Nanobody substitutions against a Saccharibacteria ATP synthase delta/epsilon domain

This site asks a binder to cover a mixed surface: hydrophobic and aromatic side chains on beta strands, bordered by lysines and an arginine. A partner has to bury the greasy part without stranding the charges or backbone groups around it. The target is an ATP synthase F1 complex delta/epsilon subunit N-terminal domain-containing protein from unclassified Candidatus Saccharibacteria. All structures and effects on binding here are a model's predictions, not measurements.

Target sequence: MRPTKTIGVKIYSPSKVYFDGQALTFSAVNDTGPFDILPRHKNFMSLLRPCNIRIRKPDNLEFVLPISRGVLHVKQDKVTVFLDI

Starting nanobody: EVQLVESGGGLVQAGGSLRLFCAASGFTEDVPFSAWLRQAPGKRREWVALILDGDMTFYADSVKDRFTISRDNAKNTVSLQMNSLKPEDTAIYFCARLTESGRILWGQGTQVTVSS

Structure prediction before any mutation:
Amino acid sequence: MRPTKTIGVKIYSPSKVYFDGQALTFSAVNDTGPFDILPRHKNFMSLLRPCNIRIRKPDNLEFVLPISRGVLHVKQDKVTVFLDI
Amino acid sequence: EVQLVESGGGLVQAGGSLRLFCAASGFTEDVPFSAWLRQAPGKRREWVALILDGDMTFYADSVKDRFTISRDNAKNTVSLQMNSLKPEDTAIYFCARLTESGRILWGQGTQVTVSS
């Protein structure tokens, strides 16, 4: 069996888990503009600007979450977002 | 099961300082993220401070330059130094750890009350 490469994505606010699952891609916006996180992405940490987070899931369906601000952390195929900080 | 225990809360006059501590027991798992949150009466829980890999820190605007989050990996503790306290800082303060497996671990909270 050949696993499709995915990243683990978790998105939190102080009161709620907005997403917890696997993704083919994760897309957001920071001060330098739009960017994407794919499997095997290097370690990366960023402040997020107001944007629509877009997550393409392994079934090829898209999850979209509008946000105002957040902190992104990427390490070892795991993407974690802390909203509203 | 790992438990988090907060301490250091209490009653303090406006302009004063407190230091909160958060201890964990039974820890063998990497803990890449630690945070302090607070909840005032009738208000939603909010982030106060976050400490990530490489001791990168982020603060709520309302506490920036007054509060400092720090971590002591040898003692497996996270602390929050709170200076120039205001009555609006009155809340139950919780520590949280987000494990690498994605679980959020919560403490029981410690009350901080700032009188004018």

Numbering is sequential along each chain and follows no antibody scheme. At the start, the binder's F33, W47, L50, L52 and L98 gather around target F82, CDR2 covers target M45, and CDR3 lies by target Y12. Each trial modifies the incumbent, the best design so far.

Trial 1 makes S101→D, G102→I and R103→D in CDR3. Binder S101 grazes target K10, G102 has a backbone hydrogen bond to target Y12, and R103 has no stable partner. Predicted binding is improved, and this becomes the incumbent. D103 forms a salt bridge with K10 despite lying near target D20, and binder E100 gains one with target K78. I102 only brushes K10, and D101 makes no lasting contact. A more acidic loop plausibly suits these lysines, though no substitution is tested alone.

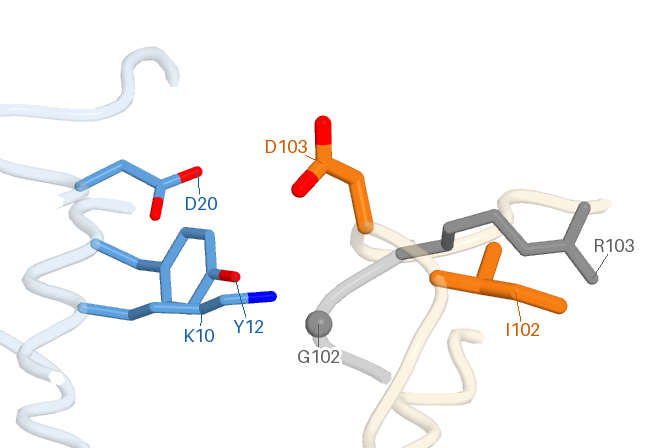
G102→I and R103→D near target K10, Y12 and D20, with the old binder overlaid on the new pose (old side chains gray, new orange, target blue). The close-ups each come from a single predicted structure, whose polar contacts are dashed; the text counts only contacts that most of the models share.

Trial 2 makes L50→F in CDR2, where the leucine packs on target F82. Predicted affinity decreases, so the leucine stays. F50 reaches target I85 as well as F82, but binder F33 loses target T80. The ring may crowd its neighbours.

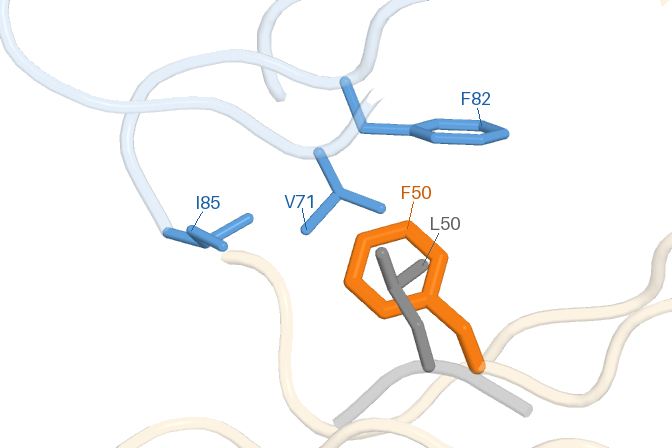
L50→F with target V71, F82 and I85.

Trial 3 combines D53→K and F58→L in CDR2. D53 hydrogen-bonds to target H73 and pairs with K75, while F58 covers target M45, L47 and V71. The design ranks far lower and is dropped. The pose shifts, leaving K53 grazing M45 and L58 against target I85. Putting a positive charge by K75 and shrinking a hydrophobic cover could both contribute.

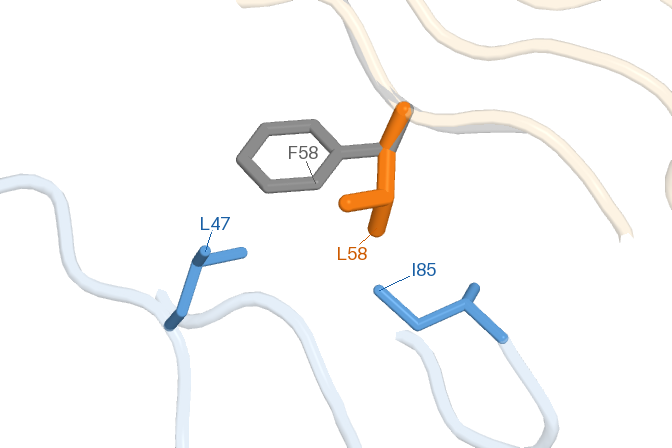
F58→L with target L47 and I85, the old binder overlaid on the new pose.

Trial 4 pairs L50→W with L98→M in CDR3. Both leucines touch target F82, and L98 also meets Y12. Predicted binding is sharply reduced, and neither is kept. W50 lies against target I85 and M98 against T80. Both positions lose F82, as does binder L52, so the packing around that ring appears disrupted.

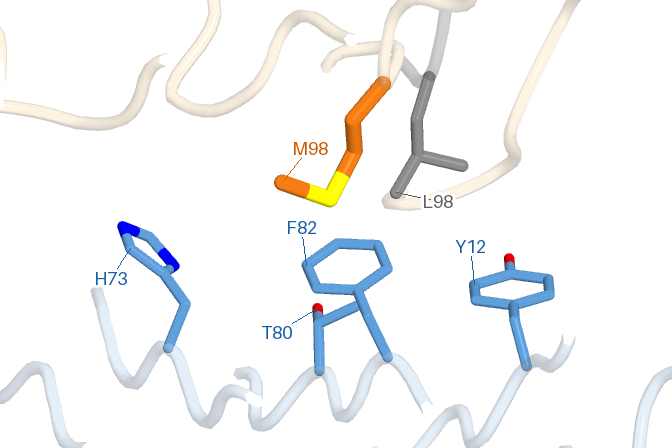
L98→M with target Y12, H73, T80 and F82.

Trial 5 makes L52→F in CDR2 and I104→L in CDR3. L52 rests on target M45, H73 and F82, and I104 on Y12. Predicted affinity increases, and both are carried forward. F52 adds target V71 to those contacts, while L104 keeps its packing and adds a backbone hydrogen bond to Y12. The backbones of binder E100 and D101 bond to target K78 and K10, although the E100 salt bridge goes and F33 loses target H73 and T80. Fuller hydrophobic coverage and a better seated CDR3 are both possible explanations.

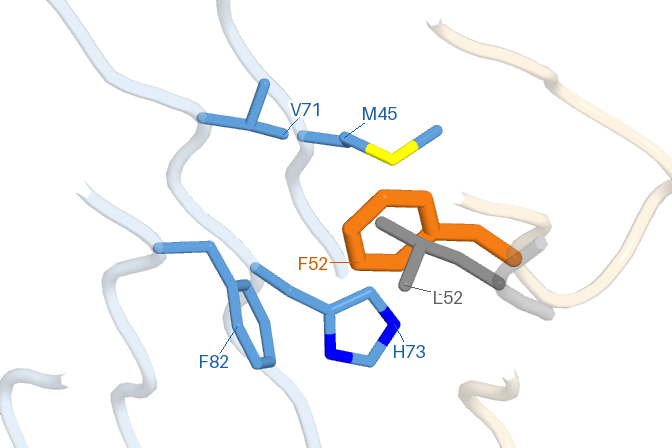
L52→F with target M45, V71, H73 and F82.

Trial 6 brings together F33→W in CDR1, D53→E and I102→F. F33 touches target F82, and D53 engages H73 and K75. I102 now lies on target K10 and K78, with a backbone bond to Y12. The combination is expected to hurt and is set aside. W33 and F102 keep the old contacts, and E53 keeps K75 but loses the H73 hydrogen bond. The backbone bonds from binder E100 and D101 also disappear, suggesting that the larger side chains fit less precisely.

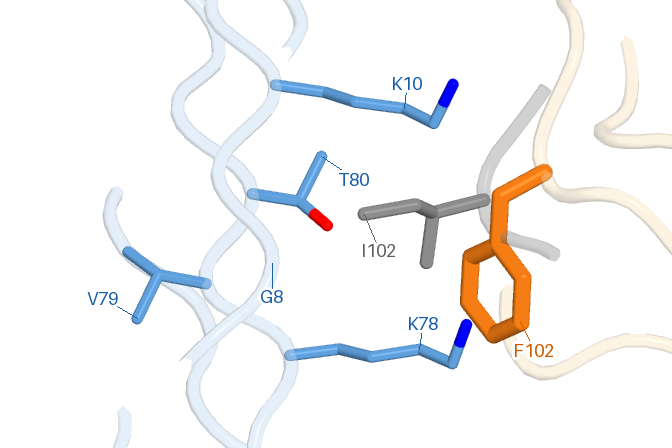
I102→F with target G8, K10, K78, V79 and T80.

Trial 7 makes F33→Y and L50→M. In the incumbent, F33 meets target F82 and L50 meets I85. Predicted affinity falls steeply, and the pair is discarded. Y33 still touches F82, and M50 touches both F82 and I85, so the contacts do not explain the loss.

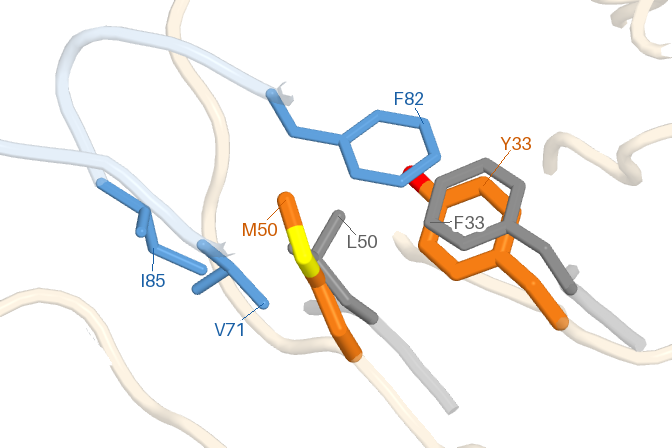
L50→M and F33→Y with target V71, F82 and I85.

Trial 8 makes L104→Y, replacing a residue that packs on target Y12 and bonds to it through the backbone. This ranks much lower, and the incumbent stands. Y104 retains the packing but loses the hydrogen bond, perhaps because the ring holds the two backbones apart.

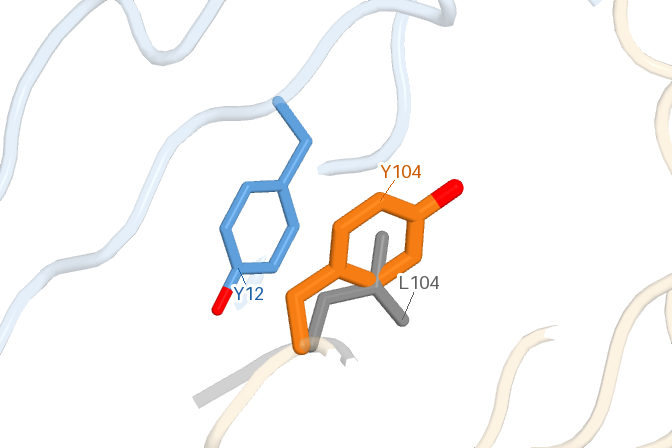
L104→Y with target Y12.

Trial 9 combines P32→L in CDR1, D101→M and L104→I. P32 rests on target H73, D101 has a backbone bond to K10, and L104 packs and bonds at Y12. Predicted binding is reduced, so none is retained. L32 and M101 find no stable partner, and both I104 and binder I102 lack their positions' former bonds to Y12. CDR3 seems to loosen, though the responsibility cannot be assigned.

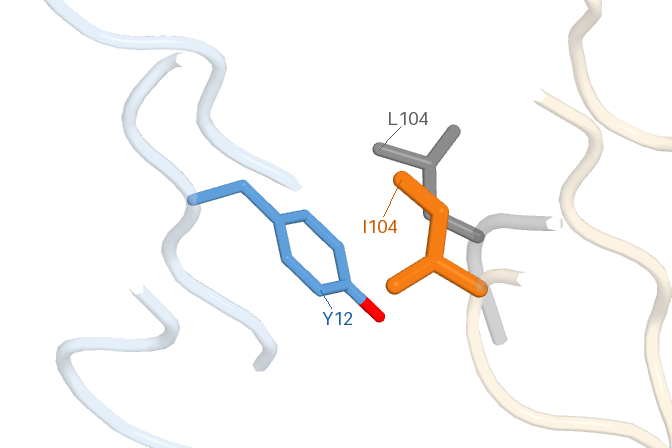
L104→I with target Y12.

Trial 10 makes F52→T and M56→Q in CDR2. F52 spans target M45, V71, H73 and F82, and M56 also covers M45. The pair is expected to hurt badly and is not adopted. T52 keeps only M45, which Q56 scarcely reaches, and binder L104 loses target Y12. Polar replacements probably leave the hydrophobic patch poorly covered.

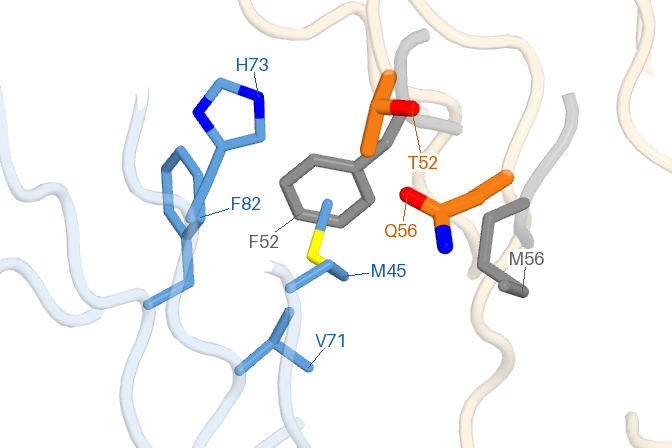
F52→T and M56→Q with target M45, V71, H73 and F82.

Trial 11 makes P32→V and D103→E, at residues that respectively pack on target H73 and form a salt bridge with K10. Predicted affinity decreases greatly, leaving the incumbent in place. V32 still meets H73, but E103 has no lasting contact, and binder R45 and W47 lose target P14 and S13. The salt bridge may depend on side-chain length as well as charge, though losing the rigid proline could also matter.

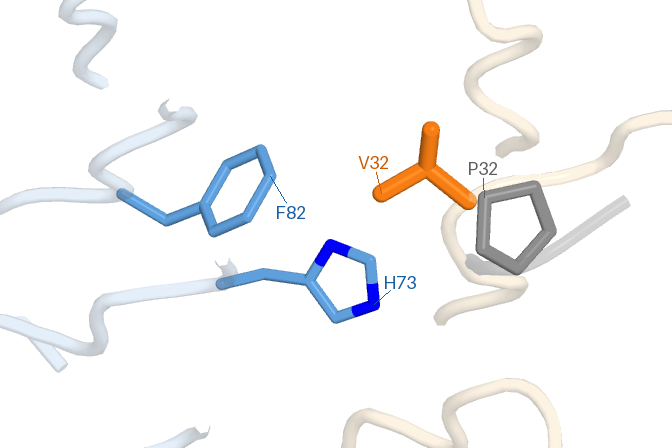
P32→V with target H73 and F82.

Trial 12 combines L50→I, L98→Y and D101→E. L50 touches target I85, L98 sits on T80 and F82, and the D101 backbone bonds to K10. The variant ranks far below the incumbent and is dropped. I50 only grazes I85, Y98 contacts target Y12 instead, and E101 loses the bond. Altered shapes around F82 may displace CDR3.

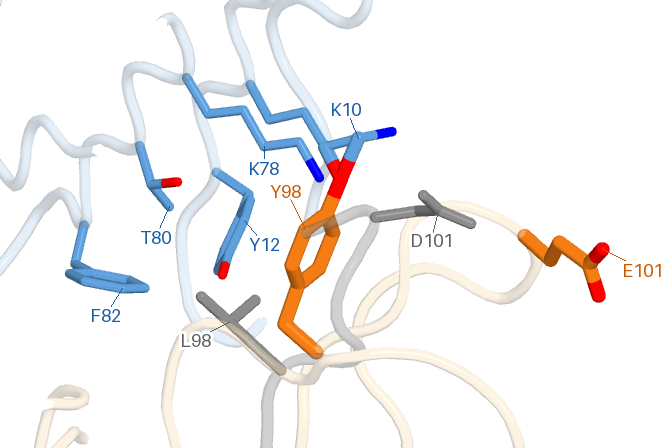
L98→Y and D101→E with target K10, Y12, K78, T80 and F82.

Trial 13 makes F33→M, where the phenylalanine packs on target F82. Predicted binding is improved, giving a new incumbent. M33 keeps F82, and binder I102 gains target V9 while D101 loses its bond to K10. A slimmer, flexible side chain may settle more easily here than a ring, consistent with the tryptophan and tyrosine variants.

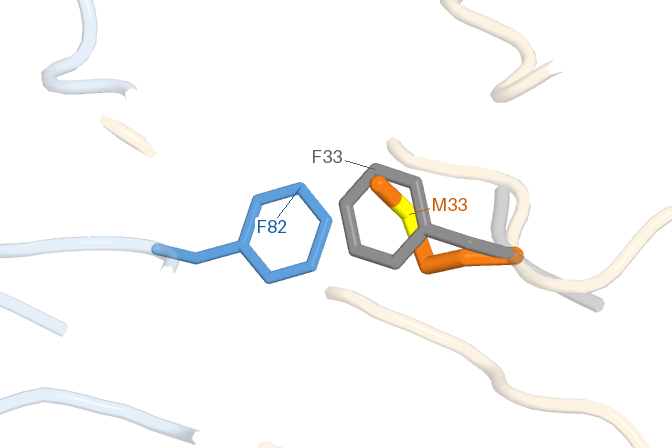
F33→M with target F82.

Trial 14 makes L98→G, removing a side chain that lies on target T80 and F82. Predicted binding is greatly reduced, so L98 remains. G98 makes no stable contact, and binder D53 loses its hydrogen bond to target H73. Glycine likely leaves a cavity and makes the base of CDR3 more mobile.

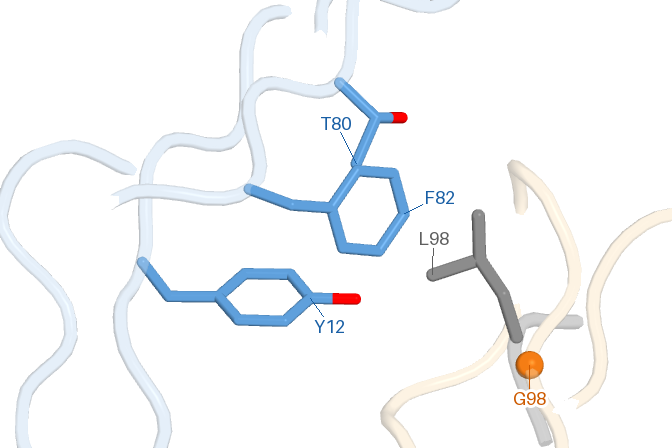
L98→G with target Y12, T80 and F82.

Trial 15 makes L104→F at the residue that packs and hydrogen-bonds with target Y12. It is expected to hurt substantially and is not kept. Like tyrosine, F104 preserves the packing and loses the backbone bond. Since it has no hydroxyl, the ring itself is the likely difficulty in both cases.

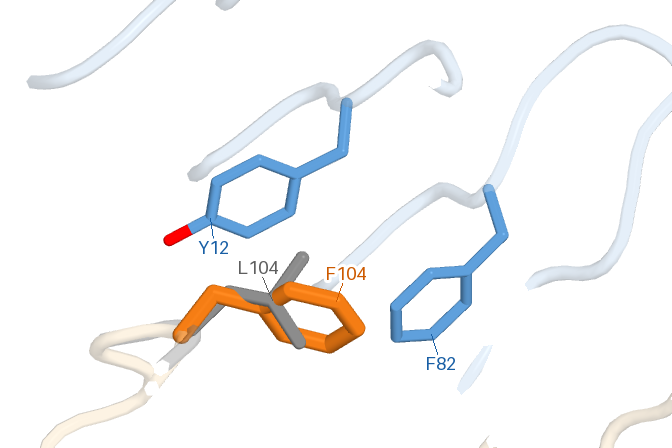
L104→F with target Y12 and F82.

Trial 16 makes F52→Q, I102→Q and L104→V. F52 covers target M45, V71, H73 and F82, I102 lies on V9, K10 and K78, and both I102 and L104 bond to Y12. This ranks far lower, and the incumbent holds. Q102 gains hydrogen bonds to target T80 and the backbones of G8 and V79. However, Q52 loses V71 and F82, and V104 loses its Y12 bond. The new polar contacts apparently do not make up for those losses.

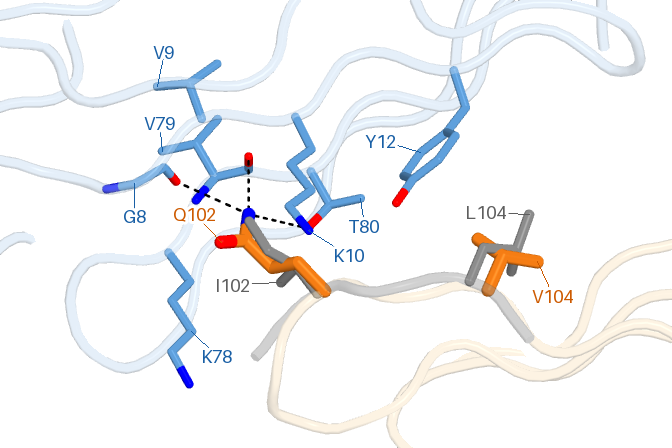
I102→Q and L104→V with target G8, V9, K10, Y12, K78, V79 and T80.

The best design is that of trial 13, carrying F33→M, L52→F, S101→D, G102→I, R103→D and I104→L. It ranks far higher than the start, and its interface is predicted with confidence.

Final nanobody: EVQLVESGGGLVQAGGSLRLFCAASGFTEDVPMSAWLRQAPGKRREWVALIFDGDMTFYADSVKDRFTISRDNAKNTVSLQMNSLKPEDTAIYFCARLTEDIDLLWGQGTQVTVSS

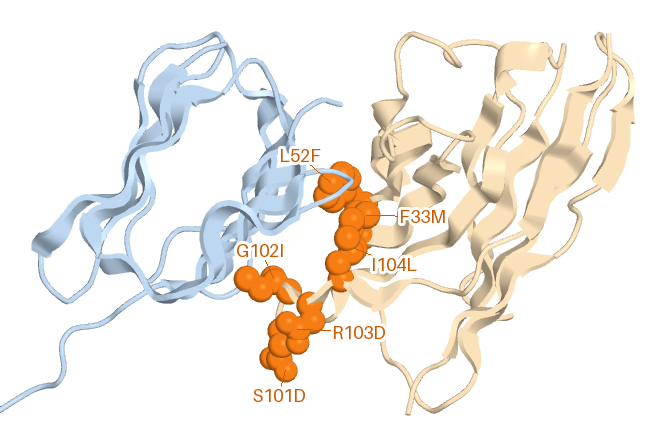
The whole final complex, with the target pale blue, the binder pale orange and side chains that differ from the start as orange spheres.

The predictions favor closely fitted hydrophobic packing around target F82, with methionine at binder position 33 and leucines at 50 and 98. They favor F52, M56 and F58 over the patch around target M45 and V71. In CDR3, I102 and L104 make backbone bonds to target Y12, and only leucine does so among the residues tried at 104. Short acidic side chains suit the rim, with binder D53 at target H73 and K75, and D103 at K10. Framework W47, lying on target S13, P14, F82 and I85, and D61, paired with target R69, also contribute contacts but are never varied.

The clearest things to avoid, each tested alone, are aromatic rings at binder position 104, phenylalanine at 50 and glycine at 98. Combined substitutions also argue, less directly, against polar residues at 52, lysine at 53 and lengthening the aspartates to glutamate. An extra contact is not in itself a predicted gain, particularly when it comes at the cost of packing on target F82 or backbone bonding to Y12.